The site on this target sets a mixed chemical problem: oily and aromatic side chains lie among charged ones, and a binder must cover the former without stranding the latter away from water. The target was the sulfur carrier protein ThiS from Oceanospirillaceae, and the binder a 117-residue nanobody. All structures and effects described here were computed from models of the interface, not measured.

Target sequence: MRLIINGEPYECRVYPGSLLALLQQLGFLSDDATAFSMRFVVALNQHIISSSRYASTALQEDDCIDVLSVITGG

Starting nanobody: QVQLVESGGGLVQSGDSLRLSCTASGRIFSLTVLGWYRQAPGKRRELVADILSNGRANYADSVKGRFTISRDNTKDTVYLQMNSLKPEDTAVYYCNAFDRREIKFYWGKGTQVTVSS

This is the structural model for those sequences.
């Protein structure tokens, strides 16, 4: 499955099925869906997805995912 | 910030083996997806193999059974063992990594692999 993550093409050989699974594959969440040491916001096709919806949000070919750190800039 | 340096490319004959190495320098503990892409002349860049932080490896169908990816976190290095090379494997091979902290993909400059018949 091909996705666009922060403007970069990403080829998923293990079809993640959901936004939750993708975030776990990229290392943002543990297997029990807890965030590691970083807070972030996720948009799917320019729509912000709350963490309560990660597991129920399906991914499709060429979906655009933007992940943003809560603390950004300098 | 993160630099990826490939090595191990070269000219070999059909049926030979090569081992590619990619060493990350800089902020290495935040790299969660490491892999190899290749680009042959006139073709688009394609995924060859990647390895996730949990050790799970994935392969393109064209290389399954011949190529093996592995990761040594103590050396910040990903390897691609390429056995039974074919002329169709001729390409520039690029190391690629995802940095969870910077939320950014990094690419190496590539190493040429040429397989003659």
């Amino acid at each position: 499955m091909r996705l666009i993550i922060n403007g970069e093409p990403y080829e998923c050989r293990v079809y993640p099925g959901s936004l939750l699974a993708l975030l776990q594959q990229l290392g943002f969440l543990s297997d029990d869906a807890t965030a590691f040491s970083m807070r972030f916001v996720v948009a799917l096709n320019q729509h912000i997805i709350s963490s309560s919806r990660y597991a129920s949000t399906a991914l499709q070919e060429d979906d655009c995912i933007d992940v943003l750190s809560v603390i950004t800039g300098g | 910030q993160v630099q990826l340096v490939e090595s191990g490319g070269g000219l070999v004959q059909s049926g030979d083996s090569l081992r590619l190495s990619c060493t990350a320098s800089g902020r290495i503990f935040s790299l969660t997806v490491l892999g190899w892409y290749r680009q042959a002349p006139g073709k688009r860049r394609e995924l060859v193999a990647d390895i996730l932080s949990n050790g799970r490896a994935n392969y393109a169908d064209s290389v399954k059974g011949r190529f093996t990816i592995s990761r040594d976190n103590t050396k910040d290095t990903v390897y691609l063992q390429m056995n039974s090379l074919k002329p169709e494997d001729t390409a520039v091979y690029y190391c690629n990594a995802f940095d969870r902290r910077e939320i950014k993909f990094y690419w190496g400059k590539g190493t040429q692999v040429t397989v003659s018949s």

Residues are numbered sequentially along each chain, without an antibody numbering scheme. Each variant was built on the current lead, initially the starting design, and compared with it.

## Variant 1: R100→Y/R101→A

Both swaps fell in the binder's CDR3. R100 hydrogen-bonded to the backbone of target G27 and lay against G27 and F28, while R101 grazed M38. The pair was predicted to weaken binding, and no reliable pose emerged. Losing the hydrogen bond may have mattered, but the two swaps could not be separated.

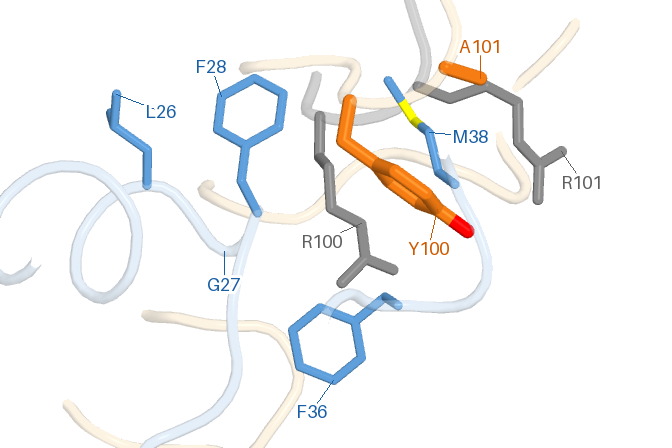
R100→Y/R101→A near target G27, F28 and M38, with old side chains gray, new ones orange and target residues blue. Here and below, any dashes link polar atoms that lie close in one sampled model; the text goes by what most predictions agree on, which may be fewer bonds.

## Variant 2: D50→R

D50, in CDR2, only brushed target E11. Arginine here was expected to hurt, and the binder's placement became uncertain. Although it might have paired with E11, it also put a bulkier, positive side chain near target R13.

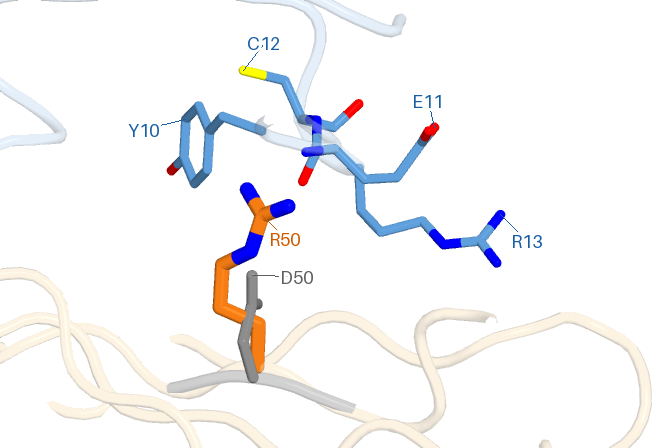
D50→R, laid onto the earlier pose, beside target E11 and R13.

## Variant 3: F98→L

The CDR3 residue F98 rested on target L26 and F28. With leucine, the nanobody was predicted to bind worse and could not be placed with confidence. Leucine is also hydrophobic, so the ring's broad, flat face probably mattered.

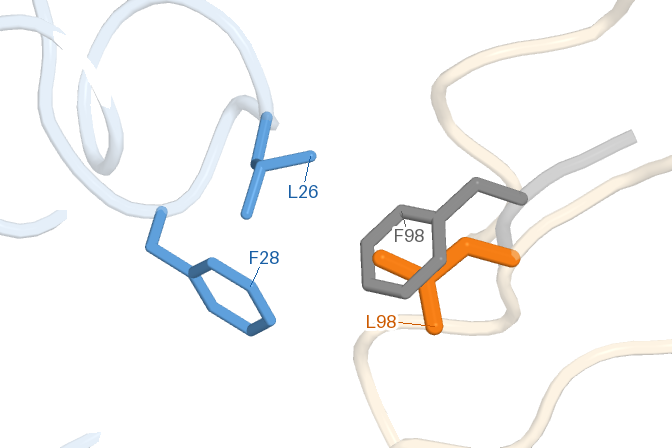
F98→L beside target L26 and F28.

## Variant 4: D50→I

This swap replaced the aspartate at the edge of target E11 with a branched hydrocarbon. It was predicted to destabilize the complex, leaving no dependable pose. Arginine and isoleucine both add bulk and remove a negative charge, either of which could be the cause; D50's faint contact did not explain it.

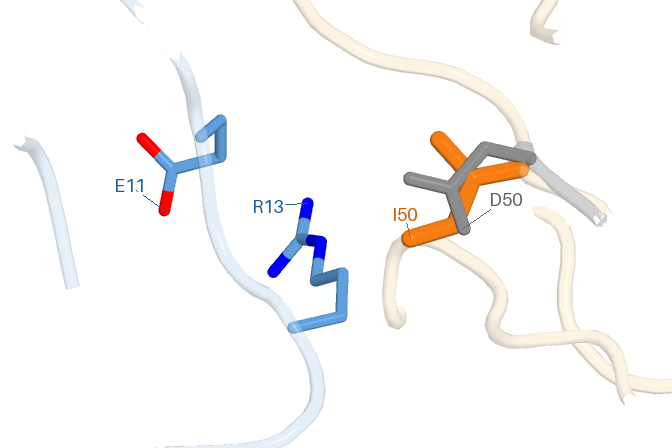
D50→I, laid onto the earlier pose, near target E11 and R13.

## Variant 5: R56→Y/R100→V

R56 in CDR2 touched target V14, and R100 held the G27 backbone and lay against F28. Together the swaps were expected to hurt, and the docking was unreliable. Valine cannot donate a side-chain hydrogen bond, but R100 was again changed in company, so its share remained unknown.

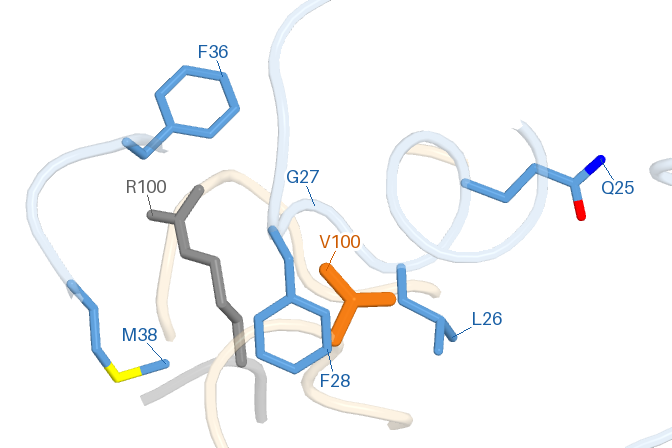
R100→V, laid onto the earlier pose, near target G27, F28 and F36.

## Variant 6: T32→F

T32 in CDR1 sat against target L26 and G27 and hydrogen-bonded to the L26 backbone. Phenylalanine was predicted to weaken binding, with no trustworthy arrangement of the chains. A rigid ring may have been hard to fit so close to the target's backbone.

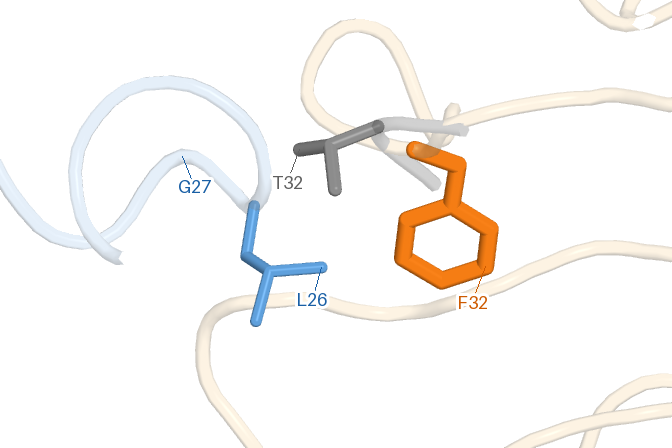
T32→F, laid onto the earlier pose, against target L26 and G27.

## Variant 7: F98→N/R101→F

This variant moved an aromatic ring within CDR3, from position 98, which covered target L26 and F28, to 101, which skimmed M38. It was predicted to bind worse, and its pose was unresolved. Small, polar asparagine seems a poor cover for oily residues, though the second swap may have contributed.

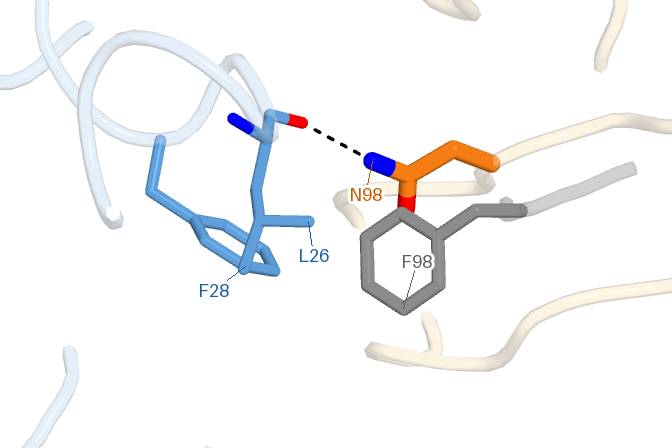
F98→N near target L26 and F28.

## Variant 8: F98→Y

Tyrosine added one hydroxyl to the ring lying on target L26 and F28. The swap was predicted to destabilize the complex, and no convincing pose was found. Aromaticity was apparently insufficient: the hydroxyl may have lacked room or a hydrogen-bond partner.

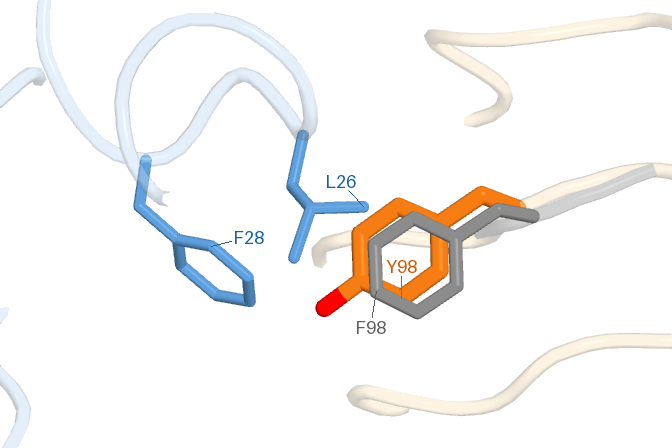
F98→Y against target L26 and F28.

## Variant 9: F105→L

F105 in CDR3 lay across target I5, E8 and Y10. Leucine was expected to hurt, and it left the binding geometry in doubt. The smaller side chain probably could not span all three residues.

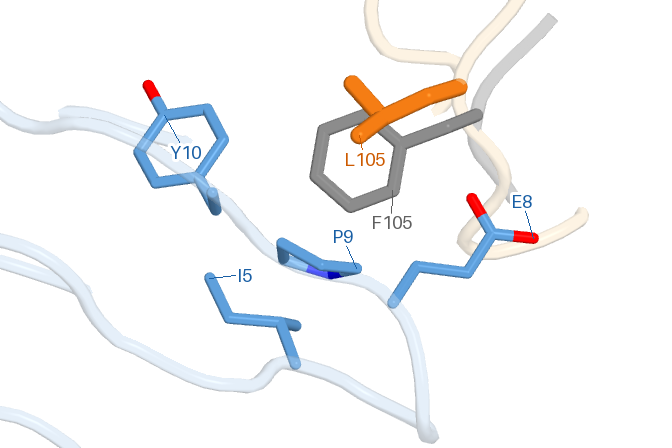
F105→L near target I5, E8 and Y10.

## Variant 10: S53→M

S53 in CDR2 had no lasting contact with the target. Methionine was predicted to strengthen binding, and this variant became the current lead. M53 made no steady contact either, and binder I103 lost its contact with target M38, so the contacts did not explain the gain.

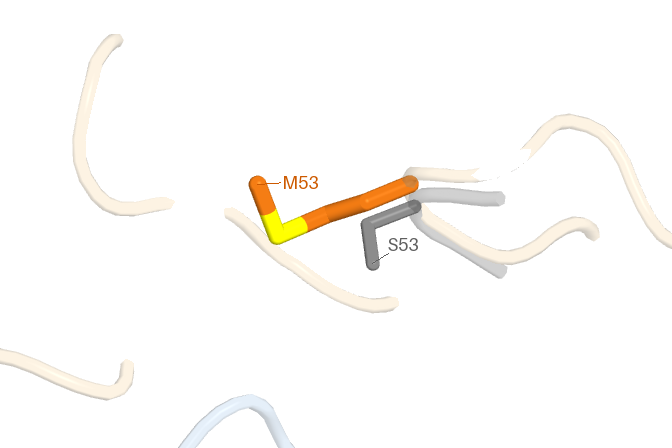
S53→M, with no target residue close enough to be drawn.

## Variant 11: L52→S/I103→H

L52 in CDR2 leaned on target Q25, and I103 in CDR3 on F28 and V67. The double swap was predicted to bind worse. H103 kept both contacts, reached L68 and hydrogen-bonded to N6 and the V67 backbone, while binder R56 gained a salt bridge with target D31. However, S52 scarcely reached Q25, and binder F105 lost target I5. The new polar bonds perhaps failed to repay the lost nonpolar packing.

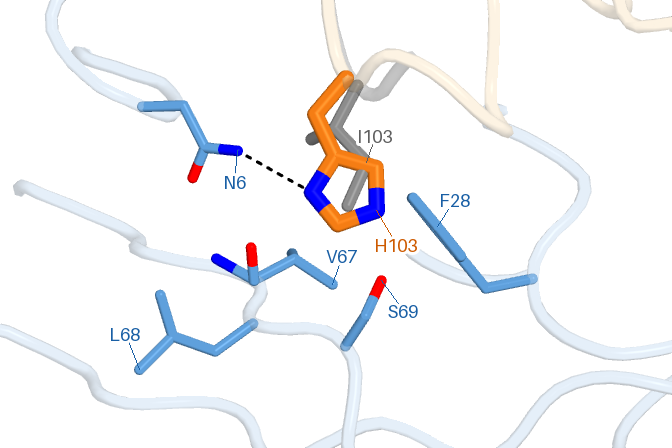
I103→H among target N6, F28, V67 and L68.

## Variant 12: F105→H

Histidine offered a different ring where F105 met target I5, E8 and Y10. It was predicted to weaken binding greatly, and no credible pose remained. Being smaller and more polar, it was probably a poor partner for I5 and Y10.

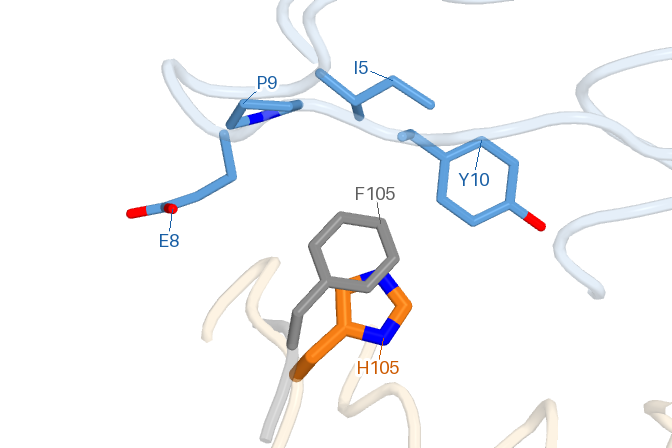
F105→H near target I5, E8 and Y10.

## Variant 13: T32→R

Arginine replaced the threonine that touched target L26 and G27 and bonded to the L26 backbone. Predicted binding was essentially unchanged, and the swap was not kept. R32 retained both contacts without the hydrogen bond. Elsewhere, binder L47 gained target C12, while binder K64 came near the like-charged target R13. The bond thus seemed dispensable, and a flexible chain may fit where phenylalanine did not.

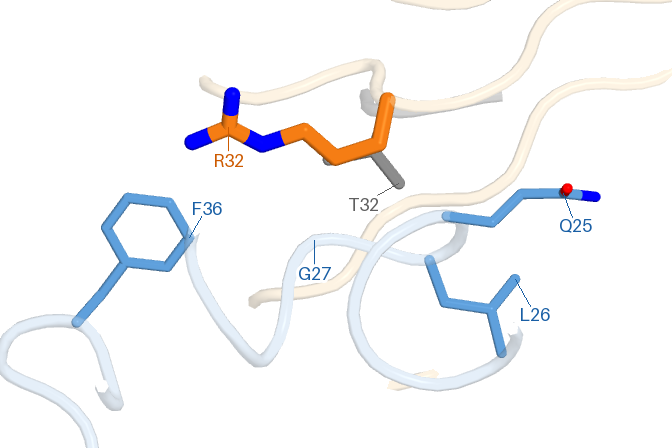
T32→R beside target L26 and G27.

## Variant 14: F98→L

Leucine again replaced the ring on target L26 and F28, now with M53 present. Once more it was expected to hurt, and the pose was uncertain. The CDR2 change evidently did not relieve the dependence on F98.

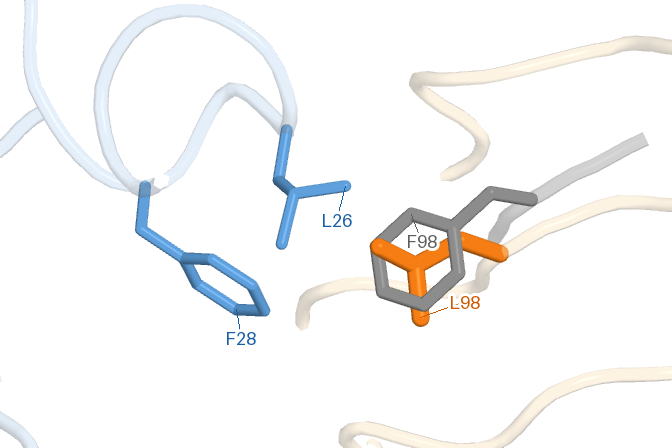
F98→L next to target L26 and F28.

## Variant 15: I28→T/R101→L

Binder I28 in CDR1 made no steady target contact, and R101 now just grazed target G73 and G74. The pair was predicted to stabilize the complex greatly and became the current lead. T28 stayed off the target, while L101 lightly touched M38. In the framework, D61 gained a salt bridge with target R13, and L47 traded target E11 for C12. Leucine suits a methionine neighbour, and the binder may have settled differently, but neither swap could be credited alone.

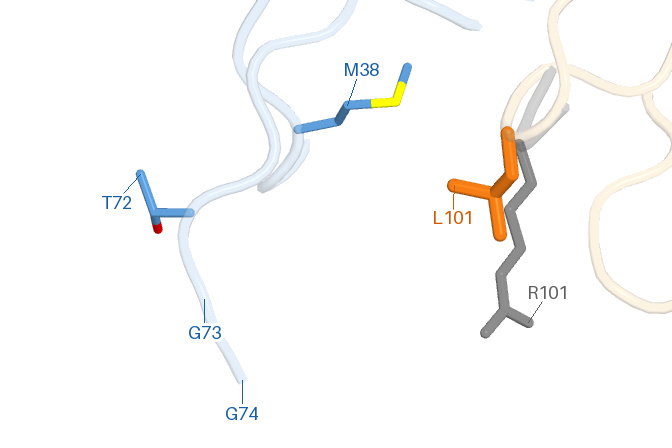
R101→L near target M38, G73 and G74.

## Variant 16: F29→S

F29, also in CDR1, had no persistent target contact. Serine was expected to help and was carried into the current lead. S29 did not engage the target either, but binder F105 gained a backbone hydrogen bond to target E8. The effect was presumably indirect, perhaps through loop shape.

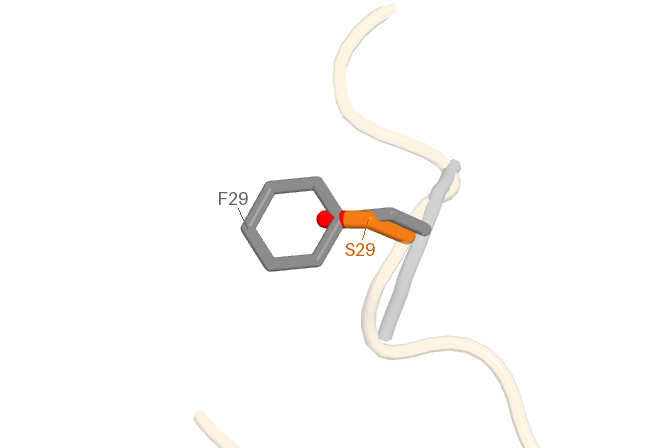
F29→S, with no target residue near enough to be drawn.

## Variant 17: F98→I

Isoleucine took the place of the ring covering target L26 and F28. The variant was predicted to bind far worse and had no reliable pose. Like leucine, this branched side chain probably could not reproduce a flat packing surface.

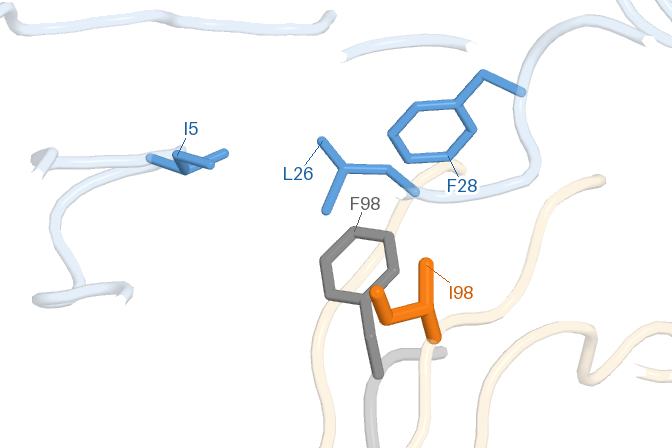
F98→I near target I5, L26 and F28.

## Variant 18: F105→E

F105 now combined its contacts on target I5, E8 and Y10 with the backbone bond to E8. Glutamate was predicted to destabilize the complex severely. E105 kept only Y10, which binder F98 now also touched. Binder Y37 lost its packing and backbone hydrogen bond at target E11, and L47 lost target C12. A carboxylate likely suited neither oily I5 nor acidic E8.

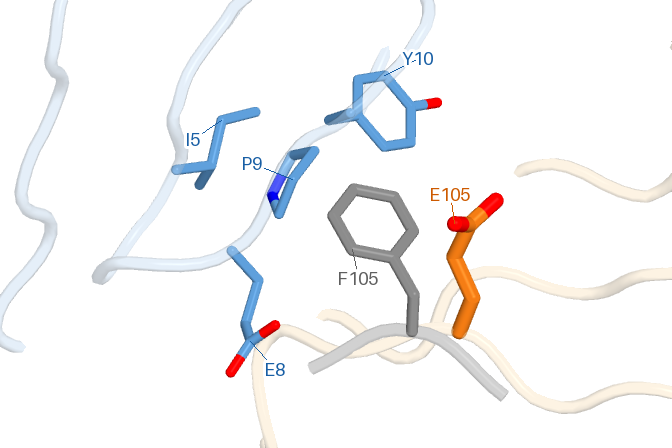
F105→E near target I5, E8 and Y10.

## Variant 19: F105→W

Tryptophan enlarged the ring that spanned target I5, E8 and Y10. It was expected to hurt badly. W105 kept E8 and Y10 and reached L26, but lost I5 and the backbone bond. Binder I103 gained target L68 and S69, whereas Y37 lost target E11 and V33 lost target Q25. The larger ring seemed to push the interface out of register.

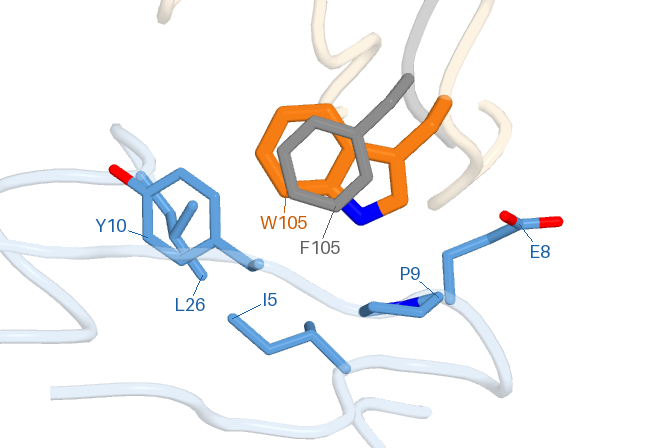
F105→W among target I5, E8, Y10 and L26.

## What the predictions favor

The best design was variant 16, carrying I28→T/F29→S/S53→M/R101→L. It was predicted to bind far better than the start, with a confidently modelled interface.

Final sequence: QVQLVESGGGLVQSGDSLRLSCTASGRTSSLTVLGWYRQAPGKRRELVADILMNGRANYADSVKGRFTISRDNTKDTVYLQMNSLKPEDTAVYYCNAFDRLEIKFYWGKGTQVTVSS

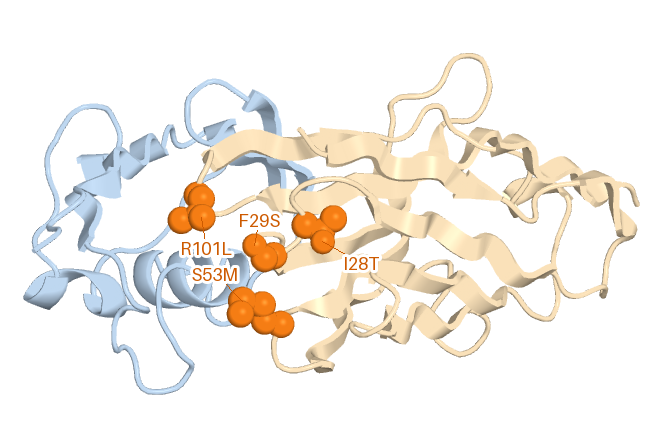
The final complex, with the target pale blue, the binder pale orange and the changed side chains as orange spheres.

The predictions favor two phenylalanines in CDR3: F98 on target L26 and F28, and F105 across I5, E8 and Y10. Every replacement tried, whether aliphatic, polar or another aromatic, was expected to hurt. Around them, the models favor nonpolar L101 on M38, I103 on F28 and V67, and L52 on Q25, with R100 bonding to the G27 backbone, although these positions were only changed in pairs.

The framework also took part, with Y37 bonding to the backbone of target E11 and D61 pairing with R13. Position 32 accepted threonine or flexible arginine, but phenylalanine there is best avoided, as is arginine or isoleucine in place of D50. The predicted gains came from positions with little or no direct contact, so this target favors keeping the aromatic core intact and exploring the loops around it.